# Designing a nanobody against a YopX domain protein

The target was a YopX protein domain-containing protein from Bacillota, and the sequence used may represent just one domain of it.

Target sequence: MAKFEWIEFEVTEDIYWDDWGRFVKVFSKGQICKGKLYDDGVIVAESPYYEGISDSVDLSRIKILHDN

The binder was a nanobody (VHH) of 117 residues, with three binding loops, CDR1 to CDR3.

Starting sequence: EVQLVESGGGLVQPGGSLRLSCAASGGTSRYNAMGWFRQAPGKEREFVAAIYLLSGNTAYADSVKGRFTISADNSKNTAYLQMNSLKPEDTAVYYCAKKRSPTGYDWGQGTLVTVSS

Co-folded model of the target and the binder:
Amino acid sequence: MAKFEWIEFEVTEDIYWDDWGRFVKVFSKGQICKGKLYDDGVIVAESPYYEGISDSVDLSRIKILHDN
Amino acid sequence: EVQLVESGGGLVQPGGSLRLSCAASGGTSRYNAMGWFRQAPGKEREFVAAIYLLSGNTAYADSVKGRFTISADNSKNTAYLQMNSLKPEDTAVYYCAKKRSPTGYDWGQGTLVTVSS
């Protein structure tokens, strides 16, 4: 399957997903989270609030954090 | 573009079992969840079960807990719904769904399950 690298990102705006008919807040502004960055630019992350809920994150609502 | 192909529907007596399959082609498997909804005539479509493909975590509607089991084979991009102890109330068209995005789904065309004596 496609290769990915682990990255950290900061959530810059609350992110909501449709979880099978429920709109749930899956990330809150200010959180620092880990995600998988794939070679096509997609970042997949698991919500810190709900075990097992993972999907692509809206890149406009995060800031990728780089090592110094 | 994702294509979803359901199979396994049919006619079964109360107390019987069926196993539905949903094969996905296209799209990506790295962040997706698959699930099943059903719609009986004259009723709203309702959630049945979902599986998060990467973690293996599952969710079920209360009406099917303990009777239905969702599983997946990630190497085949296929989800399965094992339906046991079927009741007439389970009669519906069962639709496979795959998350297209955090707020959207791709849908199959449906497979009919009829539970009747």

The site on the target combined strand residues (I15–D18, F23, Y38, V42, V44 and S54–S56) with loop residues (A2, D19–G21, D40 and E51–I53). Numbering runs sequentially along each chain and follows no antibody scheme.

Every structure and binding outcome here was computed, and nothing was measured. Each design was built from, and compared with, the best one so far, called the template. Replacements were always in the binder.

## 1. T103Y

T103, in CDR3, had no assignable contacts, because the starting nanobody could not be placed reliably on the target. Scoring of T103Y put its predicted binding above the starting design's, and it became the template.

Y103 packed on the target's W17 and F23 and hydrogen-bonded to the backbone of Y16. A large ring tipped with a hydroxyl probably anchored the loop on this aromatic patch better than a short threonine could.

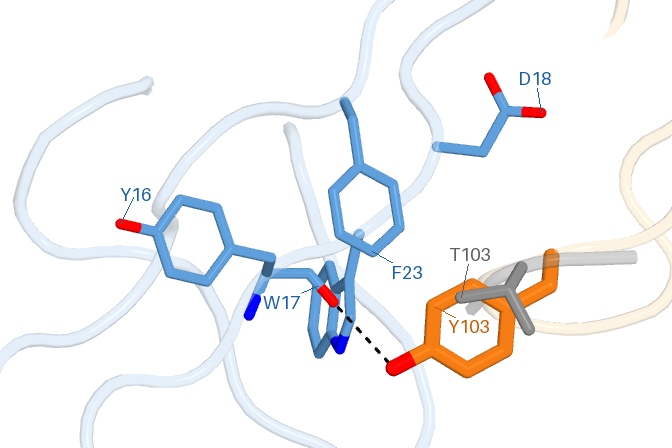
T103Y beside the target's Y16, W17, D18 and F23, with the old side chain gray, the new one orange and target residues blue. In every panel, a dashed line is a polar contact in that particular model; the text counts only contacts that most of the models share.

## 2. S101G

S101, also in CDR3, only grazed the target's D55. The prediction for S101G was strongly favorable, and it joined Y103 in the template.

G101 itself merely brushed the target's D55 and S56. Elsewhere, the binder's A33 gained packing on target W20, and its S55 packed on target G52 and hydrogen-bonded to that backbone. Binder Y52 lost its hydrogen bond to D19 and its packing on G52. Glycine may have relieved crowding or allowed a backbone turn that seated the nanobody better.

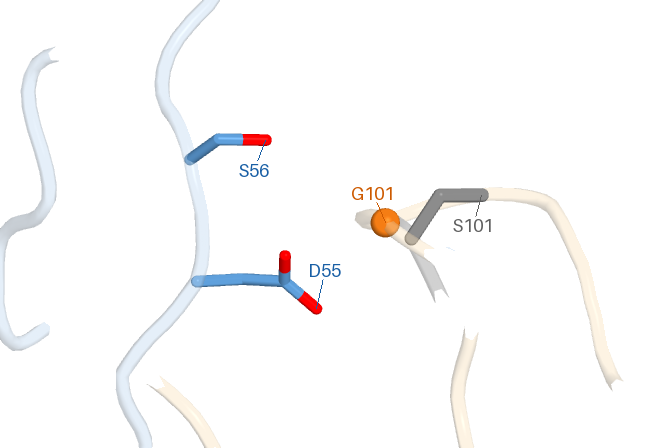
S101G with the target's D55 and S56.

## 3. A50S/Y52D

In CDR2, A50 packed on the target's W20, while Y52 hydrogen-bonded to W20 and packed on I53. Engineered into the template, A50S/Y52D greatly loosened predicted binding and was not kept.

S50 still packed on W20, but D52 made only marginal contact with target G52. The binder's S55 lost its hold on G52, and its Y31 left target V44. Trading an aromatic ring for a negative charge near an acidic surface was a plausible cause, although neither replacement was tested alone.

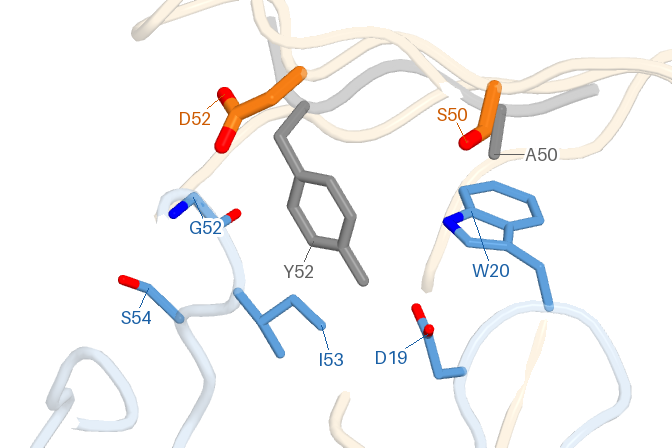
A50S/Y52D with the target's D19, W20, G52, I53 and S54.

## 4. Y31H

Y31, in CDR1, packed on the target's V44 and D55. The Y31H variant showed poorer predicted binding, so tyrosine stayed.

H31 packed on D55 and hydrogen-bonded to it, but no longer rested on V44. Binder R30 gained target V42, and binder Y52 regained D19 and G52, while binder S55 lost G52. The new hydrogen bond apparently did not repay the smaller ring and the rearranged contacts.

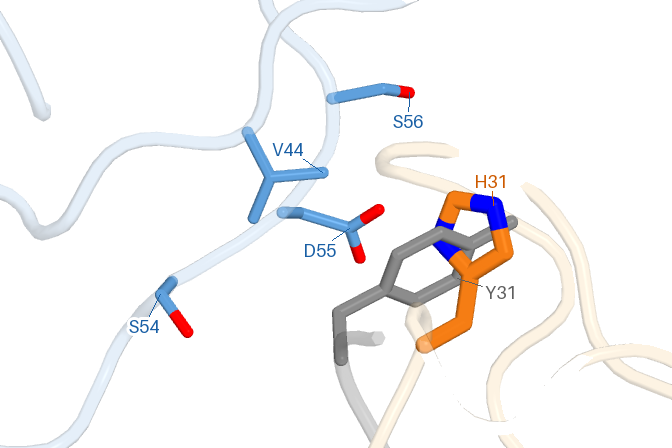
Y31H with the target's V44, S54, D55 and S56.

## 5. G101K

G101 lay lightly against the target's D55 and S56. Scoring of G101K placed its predicted binding far below the template's, and glycine remained.

The variant had no reliable docked position. Lysine might seem a natural partner for D55, but the space or backbone freedom that glycine offered probably mattered more than charge.

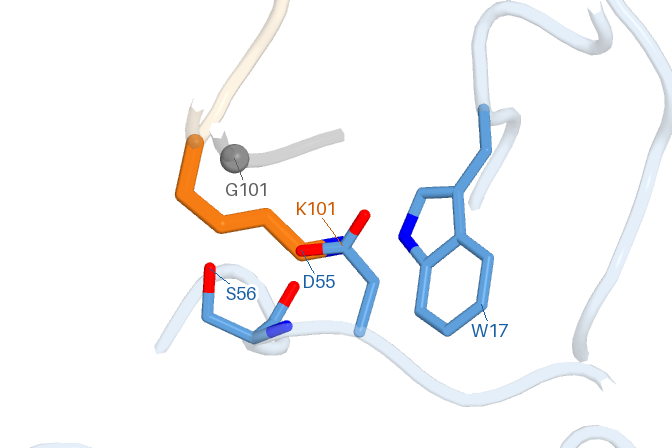
G101K laid onto the template's pose, with the target's W17, D55 and S56.

## 6. R30S

R30, in CDR1, formed a salt bridge with the target's D40 and packed on Y38 and V44. R30S was computed to be unfavorable and was set aside.

S30 made no lasting contact. Its neighbor Y31 gained the target's Y38 and V42 but gave up D55. Serine presumably lacked both the charge to pair with D40 and the length to cover the nearby hydrophobic residues.

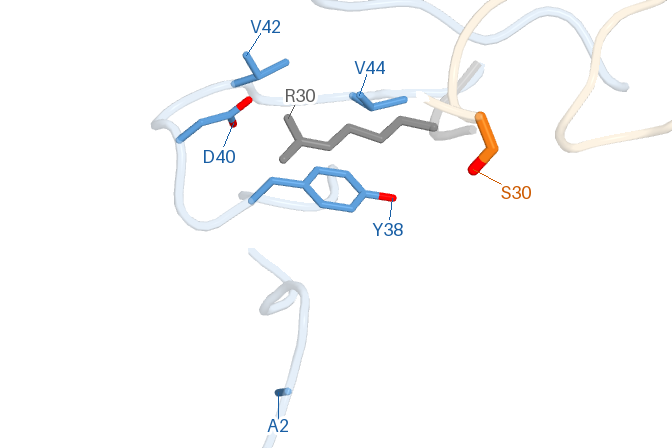
R30S with the target's A2, Y38, D40, V42 and V44.

## 7. Y31M/Y103F

Y31 rested on the target's V44 and D55. Y103 packed on Y16, W17 and F23 and hydrogen-bonded to the Y16 backbone. Introducing Y31M/Y103F weakened modelled binding, and both tyrosines were retained.

M31 kept the old partners and added target S56. F103 kept the aromatic packing and added target D18, but had no hydroxyl for the hydrogen bond. Binder A33 also lost target W20. The missing hydrogen bond may have contributed, but the cost could not be assigned to either replacement.

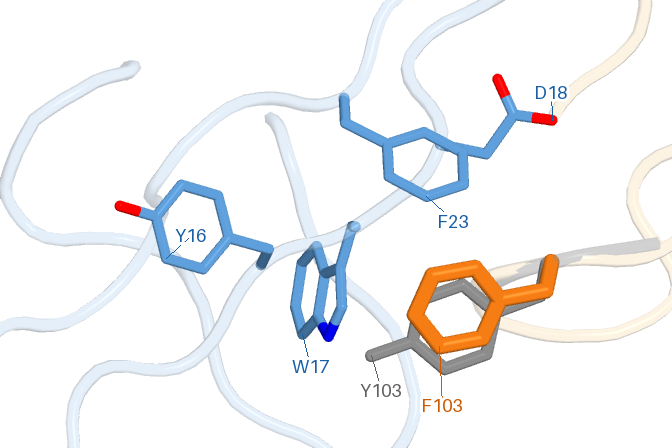
Y103F with the target's Y16, W17, D18 and F23.

## 8. P102R

P102, in CDR3, packed on the target's W17 and D55 and shared a backbone-to-backbone hydrogen bond with D18. The P102R variant showed much poorer computed binding and was dropped.

No dependable pose emerged. Proline's ring restricts the backbone, and it may have held the loop in shape for pairing with D18, which a long, flexible arginine would do less well.

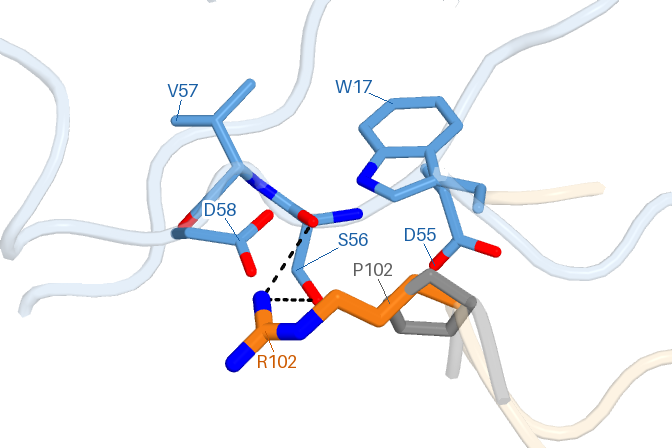
P102R with the target's W17, D55, S56, V57 and D58.

## 9. R30E

R30 lay on the target's Y38 and V44, paired by charge with D40. Scoring of R30E put its predicted binding below the template's, so arginine stayed.

E30 only skimmed target A2, and binder Y31 traded target D55 for Y38. Glutamate could repel D40, but serine had also fared worse, so losing the long, positive side chain was the simpler explanation.

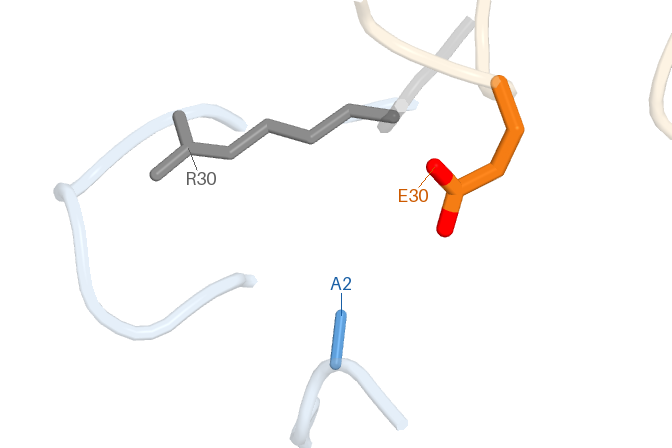
R30E near the target's A2, with the template laid onto the variant's pose.

## 10. P102G

P102 contacted the target's W17 and D55, with its backbone bonded to that of D18. The prediction for P102G was strongly unfavorable, and the template stood.

The complex could not be modelled with confidence. Since even the smallest residue fared badly, bulk alone was unlikely to explain arginine's result. Glycine removed both proline's packing surface and its rigidity.

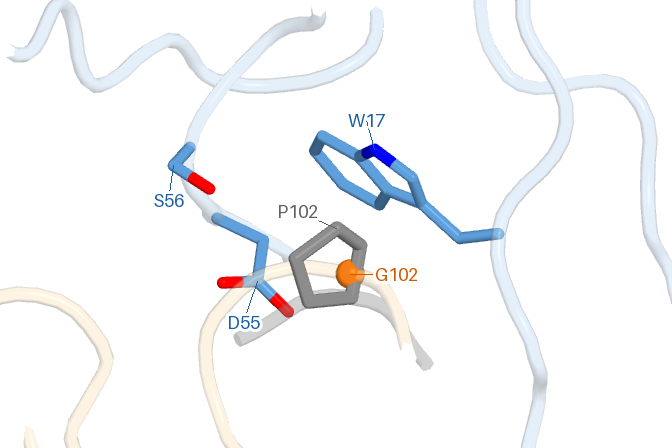
P102G with the target's W17, D55 and S56.

## 11. G101Q

G101 made only glancing contact with the target's D55 and S56. Placed in the template, G101Q sharply loosened predicted binding and was discarded.

The nanobody had no trustworthy placement. Glutamine is neutral, which suggested that lysine's problem had been size or backbone geometry more than charge.

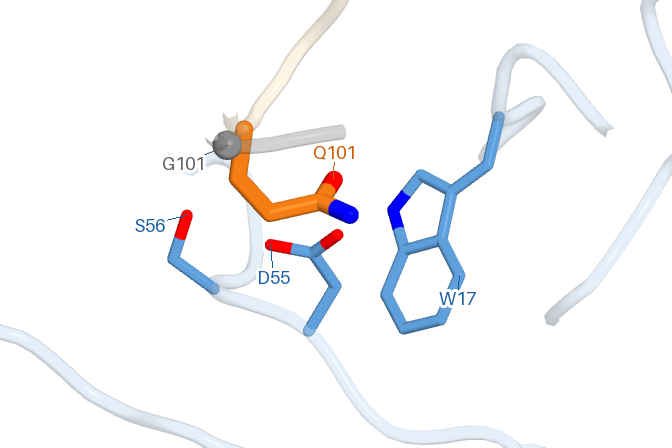
G101Q laid onto the template's pose, with the target's W17, D55 and S56.

## 12. P102V

P102 sat against the target's W17 and D55 and hydrogen-bonded through its backbone to D18. The P102V variant showed far poorer predicted binding, leaving proline in place.

Again the docking was uncertain. Valine is nonpolar and close to proline in size, so the result pointed to the ring's particular shape and its hold on the backbone.

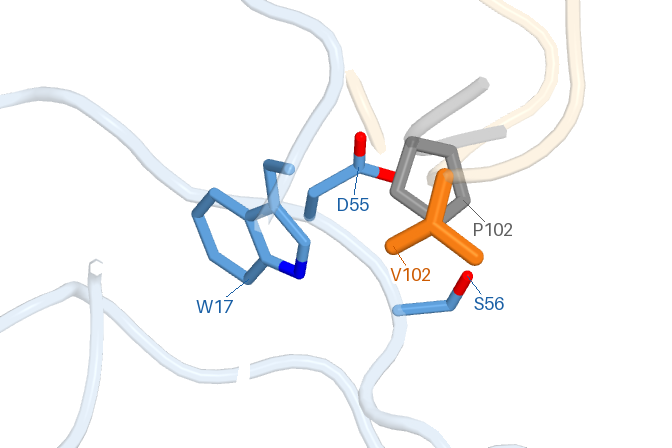
P102V with the target's W17, D55 and S56.

## 13. A33Y/K99A

A33 in CDR1 and K99 in CDR3 both packed on the target's W20, and K99 also hydrogen-bonded to the backbone of D18. Scoring of A33Y/K99A placed its expected binding far below the template's, and neither replacement was kept.

No convincing pose was found. Tyrosine may have crowded W20, while alanine could not supply lysine's hydrogen bond. Either or both could have been responsible.

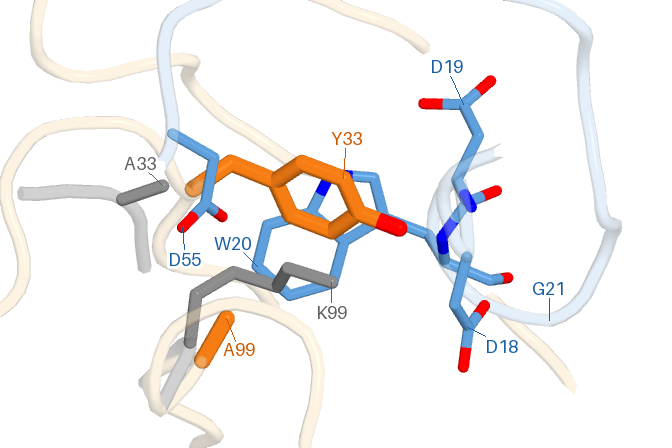
A33Y/K99A laid onto the template's pose, with the target's D18, D19, W20, G21 and D55.

## 14. Y103T

Y103 covered the target's Y16, W17 and F23 and bonded to the Y16 backbone. Y103T, which restored the original residue, was predicted to be unfavorable, so tyrosine remained.

T103 packed only on F23, supporting the view that the ring's reach mattered. Unlike the starting design, this variant still docked, which suggested that G101 helped establish the pose even without the tyrosine.

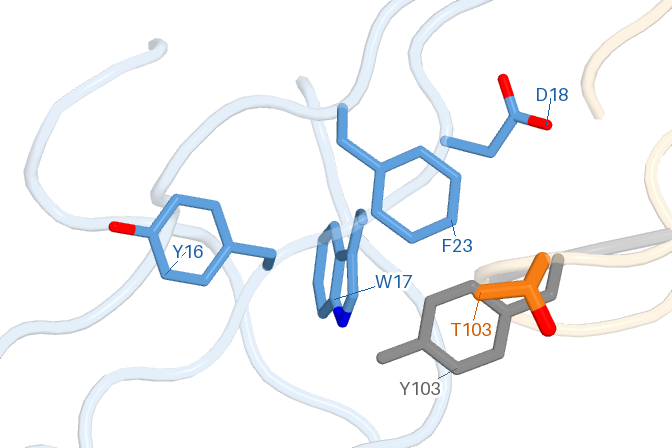
Y103T with the target's Y16, W17, D18 and F23.

## 15. G101E

G101 just brushed the target's D55 and S56. Built into the template, G101E greatly weakened modelled binding and was not adopted.

It gave no reliable pose. Repulsion from D55 was possible, but positive, neutral and negative side chains had all fared badly, and even serine had trailed glycine. The position seemed to favor having no side chain.

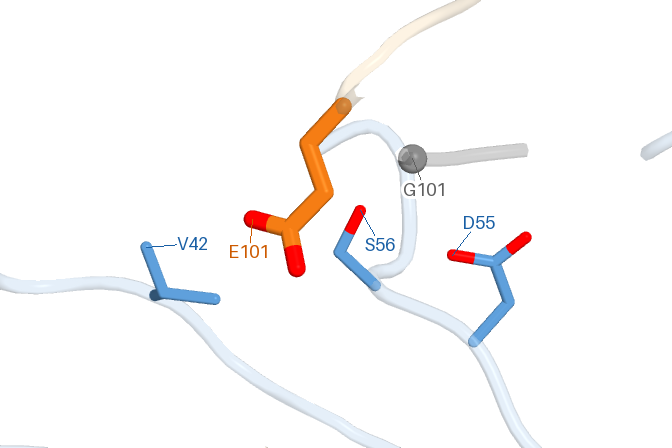
G101E with the target's V42, D55 and S56.

## 16. R30K/N57S

R30 packed on the target's Y38 and V44 and formed a salt bridge with D40. N57, in CDR2, hydrogen-bonded to the backbone of target E51. The R30K/N57S variant showed better predicted binding and became the template.

K30 preserved the salt bridge and the Y38 packing, and touched V42 in place of V44. S57 kept the E51 hydrogen bond and added packing on target G52, while binder Y31 lost V44. Both replacements conserved the polar interactions and may have refined the fit, but their contributions were not separated.

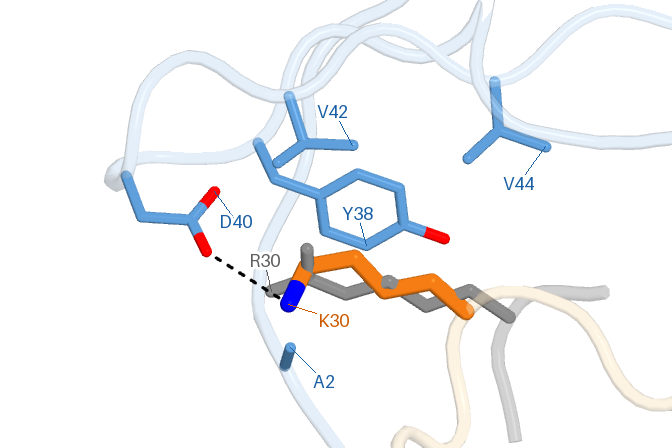
R30K with the target's A2, Y38, D40, V42 and V44.

## 17. Y31F/S55D

Y31 now packed only on the target's D55. The binder's S55, in CDR2, packed on target G52 and hydrogen-bonded to its backbone. Scoring of Y31F/S55D put its predicted binding far below the template's, and the pair was not carried forward.

The variant could not be docked with confidence. Aspartate replaced a hydroxyl with a negative charge near the target's E51, and phenylalanine removed the hydroxyl at position 31. Without single replacements, the cause remained open.

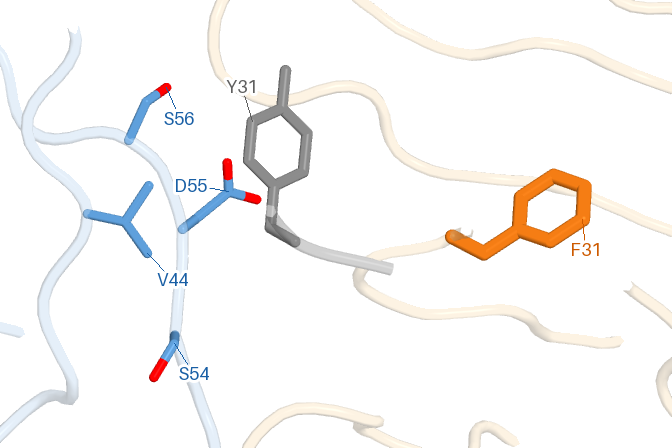
Y31F laid onto the template's pose, with the target's V44, S54, D55 and S56.

## The final design and what the target wants

The best design was R30K/N57S/S101G/T103Y. Its predicted binding was far better than the starting nanobody's, and its interface was modelled with confidence.

Final sequence: EVQLVESGGGLVQPGGSLRLSCAASGGTSKYNAMGWFRQAPGKEREFVAAIYLLSGSTAYADSVKGRFTISADNSKNTAYLQMNSLKPEDTAVYYCAKKRGPYGYDWGQGTLVTVSS

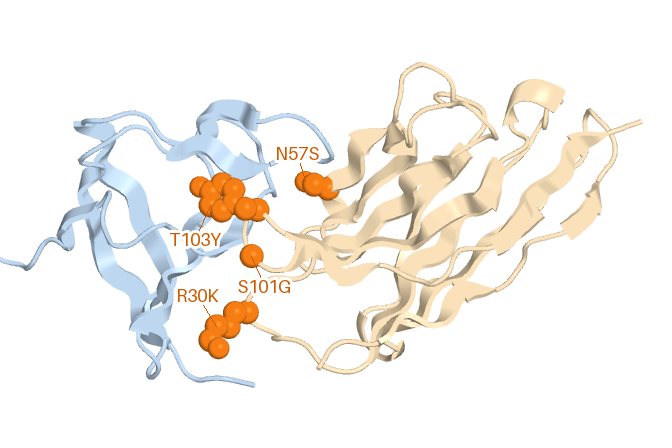
The final complex, with the target pale blue, the binder pale orange and side chains that differ from the start as orange spheres.

The predictions favored a precisely shaped CDR3: glycine at 101, proline at 102 against the target's W17 and D55, and tyrosine at 103 on the target's Y16, W17 and F23. They also favored a long, positive side chain at binder position 30 to meet target D40, and tyrosine over histidine at 31.

The target's W20 was surrounded by the binder's A33, A50, Y52, K99 and Y105 and framework residues F37 and F47, with K99 and Y105 also hydrogen-bonding to target D18. Binder serines 55 and 57 bonded to the backbone of target G52 and E51. These positions were changed only in pairs or not at all, so their individual requirements were less certain.

The predictions argued most strongly against adding a side chain at 101 or replacing proline at 102, and also against serine or glutamate at 30 and threonine at 103. Every design that added an acidic residue to face this acidic target was predicted to bind less well, although charge was never isolated as the cause.